Researcher: The target is a DUF4242 domain-containing protein from Halobacteria, and the binder is a nanobody.

Target sequence: MSDQVHEQELEDFLILRDLDETITETELEAAGEQSGEALATLRDEGVDIRWVESEVLTTEDGDVTGTFCHYRAESEAAIREHADRAGLPATRIDRRGEPLEGE

Starting binder sequence: EVQLVESGGGLVKPGGSLRLSCAASGFTVSESVMAWFRQAPGKEREFVSAIFHSGNTAYADSVKGRFTISRDNAKNSLYLQMNSLRAEDTAVYYCAREEYFVEGGKFYQIEYWGQGTLVTVSS

Folding the sequences together gives this model.
């Protein structure tokens, strides 16, 4: 009897990354390159994880305090492993729910 | 102005080899994330390989062990050595540069593409 299904379904995750210290936008851009490398190496290892988009959180003066990110991934463990390799915080990880009514 | 010009495509029999080249101008290859993508007829463009400015590399499962990405910093060029070619490798191959930036409160990744070079693997 062979009814195994091994196709991974991706889940939508929302990740708050709250930085211990503020950084500049230029420093965030450099961190983005490290994040992209971590994503690529994870996918090379067979872990399905994909960045969708990120909002940048700032102080009034424009310094970066963190990000709010949307990823699609096979598991929360993949989200945490990516964060670890990229040297980024995963302060809070939530699964994306249904949108609220509005426009 | 960023420009990427691919070359080295052509017709090759299954099991053969080709080396693709990408000459870059307007930026420094060694300071960039560089990649190869390909698009077969009727399919979406798909990732093939990347090299990061750290020197680390990544490959799609379908090409791993057969293709090798490399760069020559003195010539500001990116290469893809393709061995053990198969019919399913037939595609237009694109050199790409990935750029990361922040604008308007959002984080972006943009890819700059060359015009492509056609690789045909056929008996």
């Amino acid at each position: 009897m062979s009814d195994q299904v091994h196709e991974q379904e991706l889940e939508d995750f929302l990740i708050l990354r709250d930085l211990d210290e503020t950084i500049t936008e230029t420093e965030l851009e450099a961190a983005g390159e490290q994040s992209g490398e971590a994503l690529a190496t994870l996918r090379d290892e067979g872990v399905d994880i994909r960045w969708v988009e990120s909002e940048v959180l700032t102080t009034e003066d424009g310094d970066v305090t963190g990000t709010f990110c949307h990823y699609r991934a096979e598991s929360e463990a993949a989200i945490r492993e990516h964060a670890d390799r990229a040297g980024l915080p995963a302060t809070r990880i939530d699964r994306r729910g249904e949108p609220l009514e509005g426009e | 102005e960023v420009q990427l010009v691919e070359s080295g495509g052509g017709l090759v029999k299954p099991g053969g080899s080709l080396r693709l080249s990408c000459a870059a101008s307007g930026f420094t290859v060694s300071e960039s994330v560089m990649a190869w993508f390909r698009q077969a007829p009727g399919k979406e463009r798909e990732f093939v390989s990347a090299i990061f400015h750290s020197g680390n590399t990544a490959y799609a499962d379908s090409v791993k062990g057969r293709f090798t990405i490399s760069r020559d910093n003195a010539k500001n060029s990116l290469y893809l050595q393709m061995n053990s070619l198969r019919a399913e490798d037939t595609a237009v191959y694109y050199c790409a540069r990935e750029e990361y930036f922040v604008e308007g409160g959002k984080f972006y990744q943009i890819e700059y593409w060359g015009q492509g070079t056609l690789v045909t693997v056929s008996s």

What does the site look like?

Modeller: It combines an acidic helical stretch, target Glu25 to Asp44, with a strand from Trp51 to Val56. Numbering is sequential along each chain, with no antibody scheme. All structures and binding outcomes here are computed, not measured.

Researcher: Is the binder's F52A variant expected to keep, gain or lose binding?

Modeller: It is likely to lose binding. The change removes an aromatic ring from CDR2, but neither version has a reliable pose, so contacts cannot explain the loss. The starting design remains the current lead.

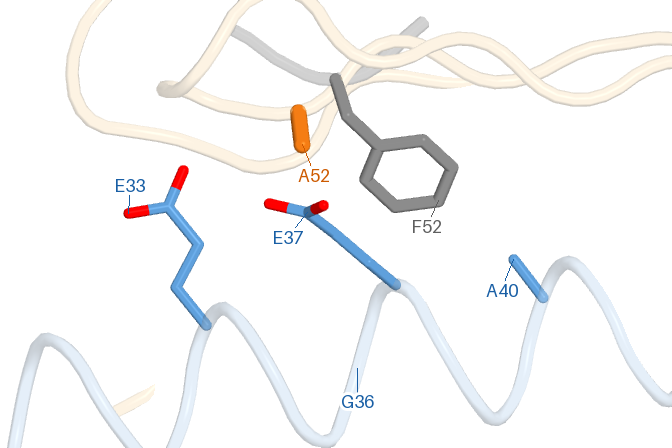
F52A beside target Glu33, Gly36, Glu37 and Ala40, with the old side chain gray, the new one orange and target residues blue. These views use one predicted model apiece and draw its polar contacts as dashes; only those that persist from model to model count as bonds in the text.

Researcher: How would you rate G105Y?

Modeller: Harmful, most likely, so it is dropped. A bulky ring may restrict CDR3 where glycine allows flexibility, though there is no dependable pose to check that against.

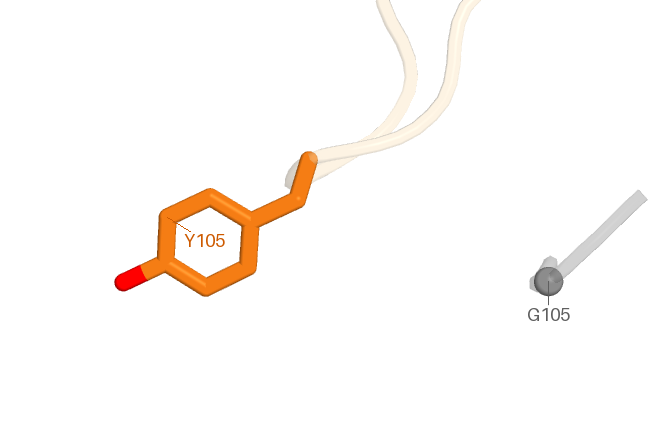
G105Y, with the old binder laid onto the new pose and no target residue near enough to draw.

Researcher: Relative to the current lead, is A58F+Y108R tighter or looser?

Modeller: Far tighter in the prediction, and it becomes the current lead. The binder now has a well-defined pose, with Phe58 in CDR2 resting against target Glu37, Ala40 and Thr41, while Arg108 in CDR3 only grazes target Trp51. The ring plausibly covers helix surface that alanine cannot reach, but this step cannot divide the credit between the changes.

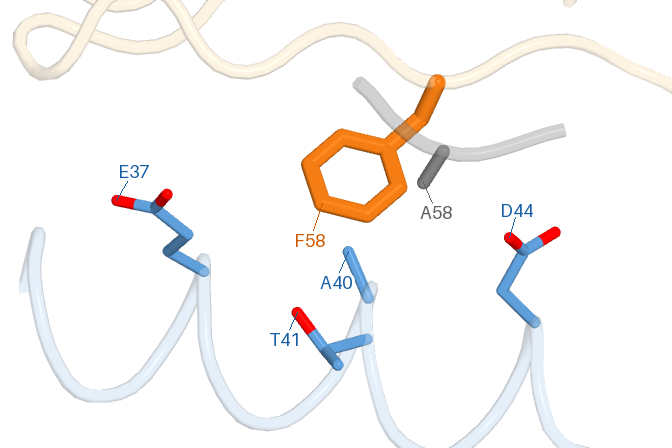
A58F beside target Glu37, Ala40, Thr41 and Asp44.

Researcher: Is F58Y deleterious?

Modeller: Yes, it is predicted to be, so Phe58 stays. Tyrosine keeps the same packing and adds hydrogen bonds to target Glu37 and Thr41. Those bonds may not repay the cost of stripping water from its hydroxyl.

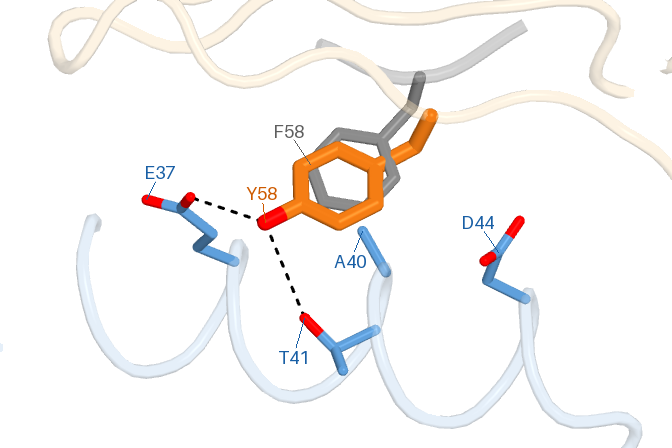
F58Y with target Glu37, Ala40, Thr41 and Asp44.

Researcher: With S54K, would the binder hold on more firmly?

Modeller: No, less firmly, as modelled. Binder Ser54 in CDR2 hydrogen-bonds to target Glu37, whereas lysine finds no lasting partner. Even on this acidic helix, a well-placed hydroxyl seems worth more than a flexible positive charge. Serine stays.

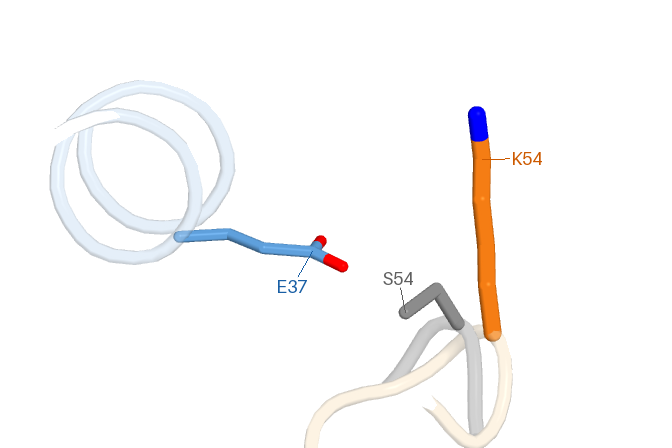
S54K beside target Glu37.

Researcher: Is binding lost with F101H+K106F?

Modeller: Yes, predicted binding declines sharply, and both CDR3 changes are dropped. In the current lead, Phe101 just brushes target Glu29, while Lys106 forms salt bridges with target Glu53 and Glu55. The variant has no reliable pose. Losing the charge pairing is a plausible cause, but histidine could contribute too.

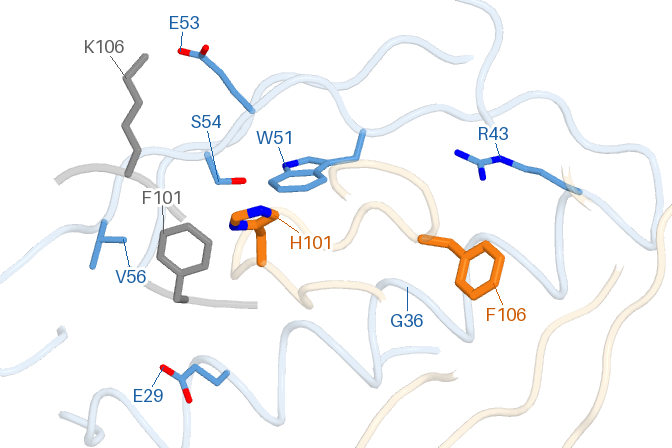
F101H+K106F laid onto the earlier pose, with target residues including Glu29, Trp51, Glu53 and Val56.

Researcher: Should I expect F52R to keep, gain or lose binding?

Modeller: Expect a large loss. Binder Phe52 lies against target Gly36, Glu37 and Ala40, and with arginine the pose becomes uncertain. Glycine and alanine leave a shallow, nonpolar patch that probably suits a flat ring, which would also fit the F52A result. Phe52 stays.

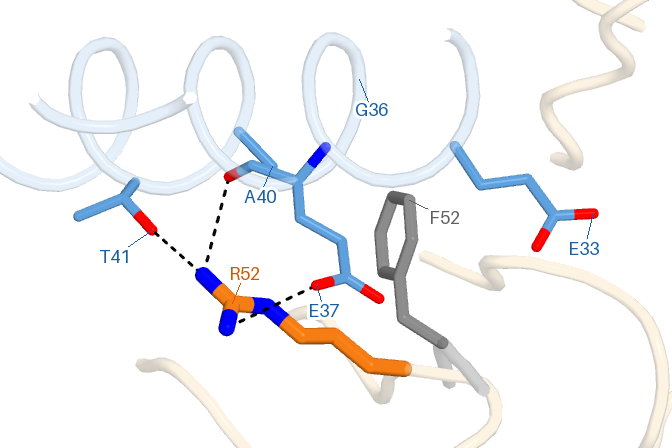
F52R beside target Glu33, Gly36, Glu37, Ala40 and Thr41.

Researcher: How does G105M rate?

Modeller: Very harmful, most likely, so it is dropped. Binder Gly105 makes a backbone-to-backbone hydrogen bond with target Val56, and the methionine variant cannot be placed reliably. The loop may need a backbone shape that comes less easily to methionine or tyrosine.

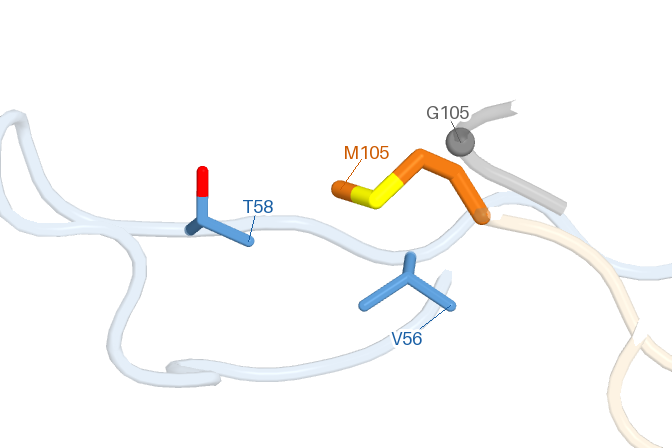
G105M beside target Val56 and Thr58.

Researcher: Is H53S a tighter or a looser binder than the current lead?

Modeller: Tighter, by prediction, and it is carried forward. Binder His53 in CDR2 hydrogen-bonds to target Glu33 through its backbone. Serine keeps that bond and adds one from its side chain, while neighbouring Phe52 gains contact with the same glutamate. The small hydroxyl appears to fit the carboxylate better.

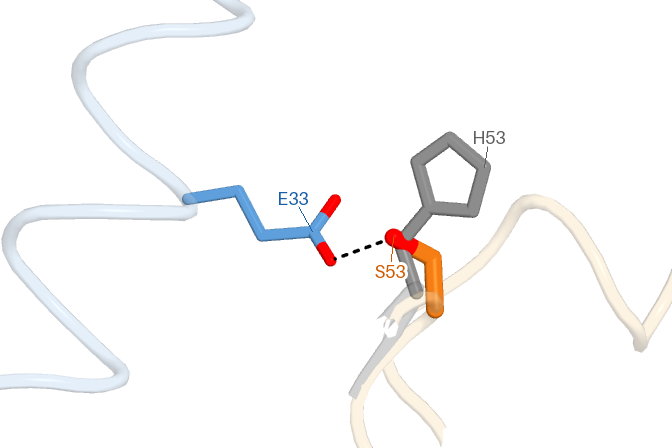
H53S beside target Glu33.

Researcher: Is F107L deleterious?

Modeller: No, it is computed to be advantageous and joins the current lead. Phe107 in CDR3 touches target Leu28, Glu29, Gly32 and Trp51. Leucine keeps Glu29, Trp51 and the backbone hydrogen bond to target Ser54, while binder Phe58 gains contact with target Asp44. A smaller hydrophobic side chain may settle more easily between helix and strand.

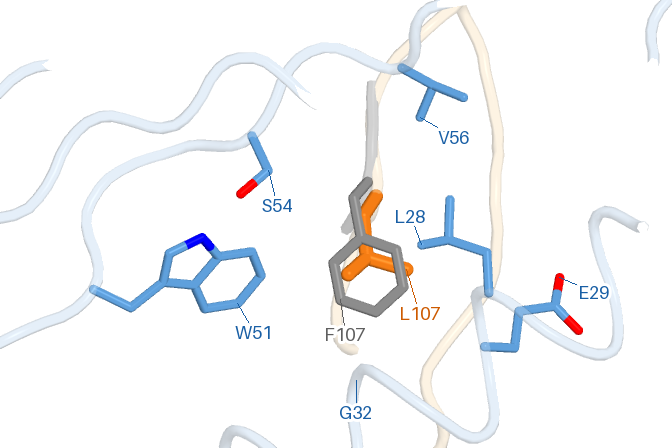
F107L among target Leu28, Glu29, Gly32, Trp51, Ser54 and Val56.

Researcher: Would V33I+F58Y give a firmer hold?

Modeller: No, the expected hold is weaker, and neither change is kept. In CDR1, isoleucine meets target Glu33 as valine does. Binder Tyr58 again hydrogen-bonds to target Glu37 and Thr41 but loses Asp44, while binder Lys106 gains a salt bridge to target Glu55. Tyrosine's earlier result makes it a suspect, but isoleucine's own effect is unknown.

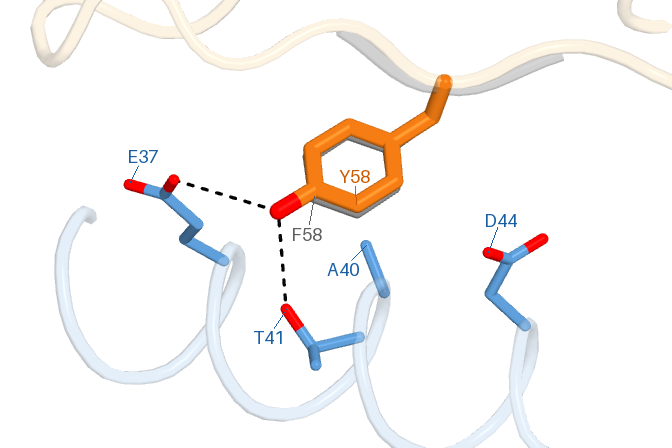
F58Y near target Glu37, Ala40, Thr41 and Asp44.

Researcher: Is binding lost with G105N?

Modeller: No, predicted binding is about the same, so the current lead stands. Asparagine retains the backbone bond to target Val56. Binder Val102 gains packing against target Glu29, and binder Lys106 loses it against target Glu55. Like glycine, asparagine readily adopts unusual turn conformations, which may explain why it is tolerated where methionine and tyrosine are not.

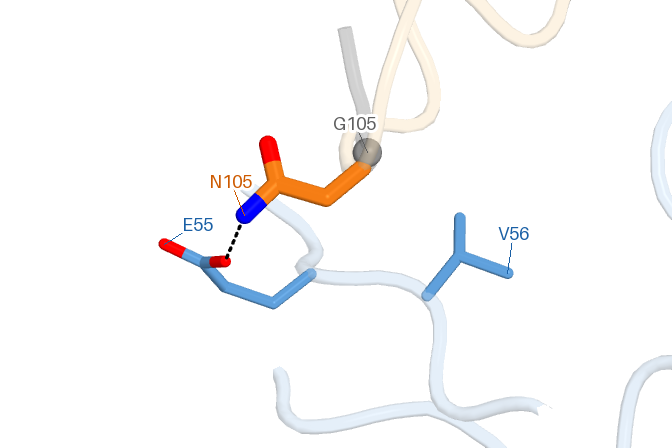
G105N beside target Glu55 and Val56.

Researcher: Is F101G expected to keep, gain or lose binding?

Modeller: It is likely to lose a great deal, and is dropped. Binder Phe101 hardly reaches target Glu29, yet glycine leaves no dependable pose. So faint a contact does not explain the loss; perhaps the side chain helps hold CDR3 in shape.

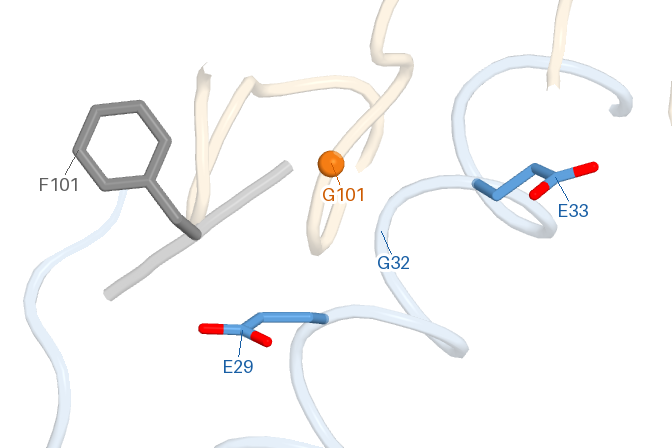
F101G laid onto the earlier pose, with target Glu29, Gly32 and Glu33.

Researcher: How would you rate Y100L?

Modeller: Neutral, most likely, so Tyr100 stays in CDR3. Its ring spans target Glu29, Gly32, Glu33 and Trp51, whereas leucine reaches only Gly32. Binder Phe58 also loses target Asp44, and binder Leu107 loses target Glu29. New contacts may compensate: binder Asn56 meets target Glu37, and binder Lys106 forms a salt bridge with target Glu55.

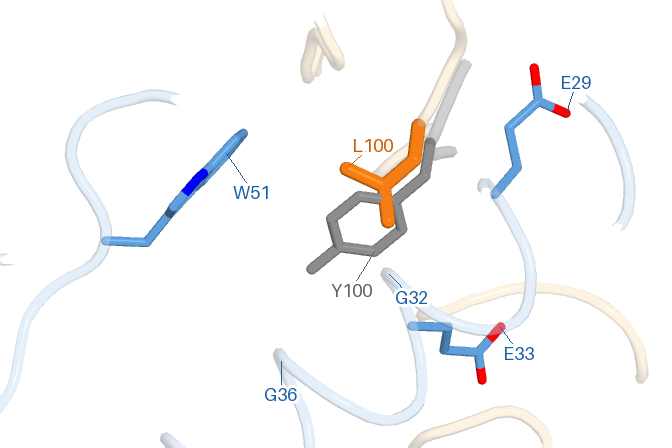
Y100L among target Glu29, Gly32, Glu33, Gly36 and Trp51.

Researcher: Against the current lead, is F101I tighter or looser?

Modeller: Tighter, as modelled, and it is carried forward. Isoleucine only skims target Glu29, just as phenylalanine does. Elsewhere, binder Val102 gains packing against that glutamate and binder Lys106 a salt bridge to target Glu55, though binder Phe58 loses target Asp44. A branched hydrophobic residue may brace the loop in a way glycine cannot.

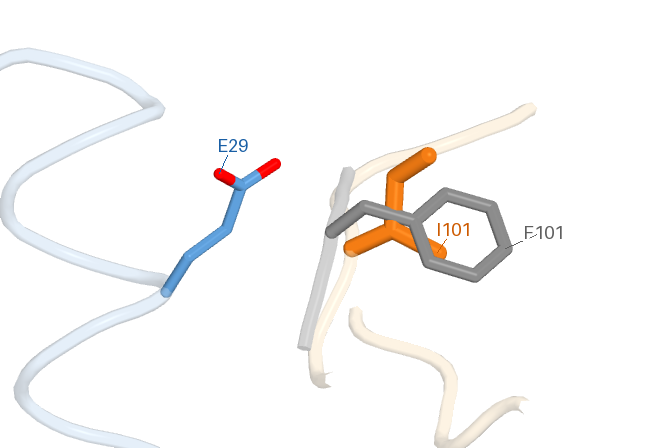
F101I beside target Glu29.

Researcher: Is V102D deleterious?

Modeller: Yes, severely so in the prediction, and valine stays. Val102 in CDR3 nestles against target Glu25, Leu28, Glu29 and Val56, with its backbone hydrogen-bonded to Glu29. With aspartate the pose is unresolved, probably because a negative charge suits neither the hydrophobic residues nor the glutamates around them.

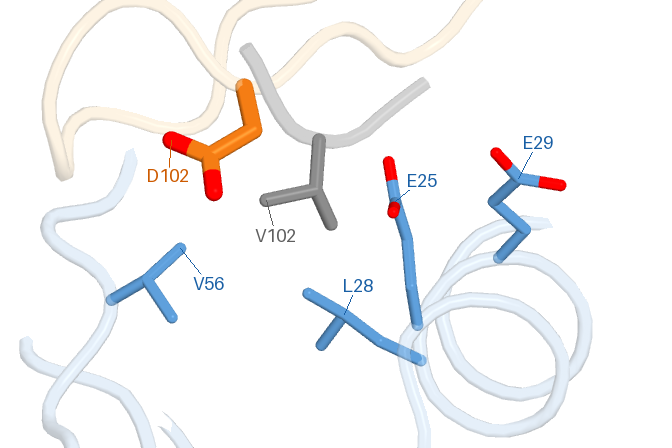
V102D among target Glu25, Leu28, Glu29 and Val56.

Researcher: Would Q109P make the binder hold on more firmly?

Modeller: No, less firmly, by prediction, so it is dropped. Glutamine and proline at this CDR3 position both lean on target Trp51. Binder Phe58 and Leu107 even gain contact with target Asp44 and Leu28, respectively, so the contacts do not explain the loss. Proline may constrain the backbone unfavourably.

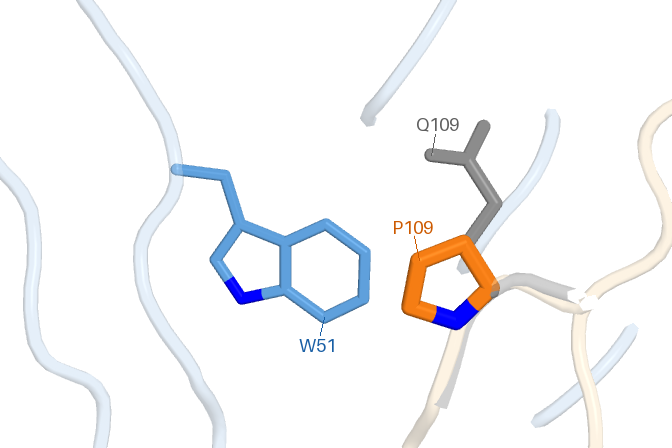
Q109P beside target Trp51.

Researcher: Which design ranks best overall?

Modeller: The one carrying H53S+A58F+F101I+F107L+Y108R. It is predicted to bind far better than the start, with a confidently modelled interface.

Final binder sequence: EVQLVESGGGLVKPGGSLRLSCAASGFTVSESVMAWFRQAPGKEREFVSAIFSSGNTFYADSVKGRFTISRDNAKNSLYLQMNSLRAEDTAVYYCAREEYIVEGGKLRQIEYWGQGTLVTVSS

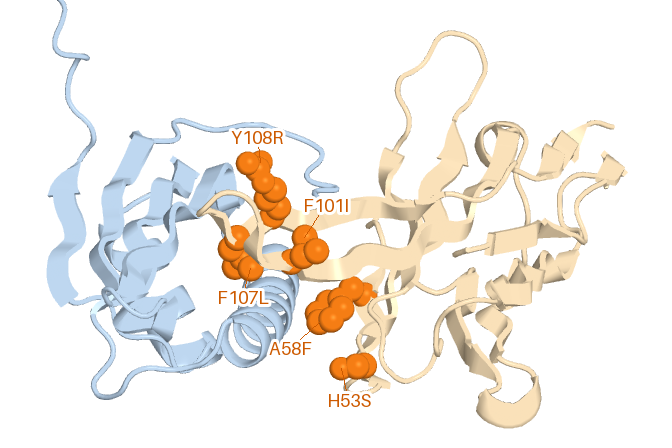
The whole final complex, with the target pale blue, the binder pale orange and side chains that differ from the start as orange spheres.

Researcher: What does this target want from a binder?

Modeller: Along the helix, the predictions favour phenylalanine at binder positions 52 and 58, covering the surface around target Gly36 and Ala40. They also favour small hydrogen-bond donors: binder Ser53 for target Glu33, and binder Ser54 for target Glu37. Binder Asn56 also bonds to that Glu37, and framework Lys64 pairs with target Asp44, though neither is varied here.

In CDR3, they favour moderately sized hydrophobic residues at 101, 102 and 107, and glycine or asparagine at 105. The backbones of 105 and 107 bond to the target strand, while Lys106 pairs with target Glu53 and Glu55. Binder position 100 accepts tyrosine or leucine, and the separate value of Arg108 is unknown.

On the binder, the predictions argue against alanine or arginine at 52, lysine at 54, tyrosine at 58, glycine at 101, aspartate at 102, bulky residues at 105 and proline at 109. Acidic as this site is, an extra positive charge or hydrogen bond is no guarantee of better predicted binding; it appears to need the right local fit.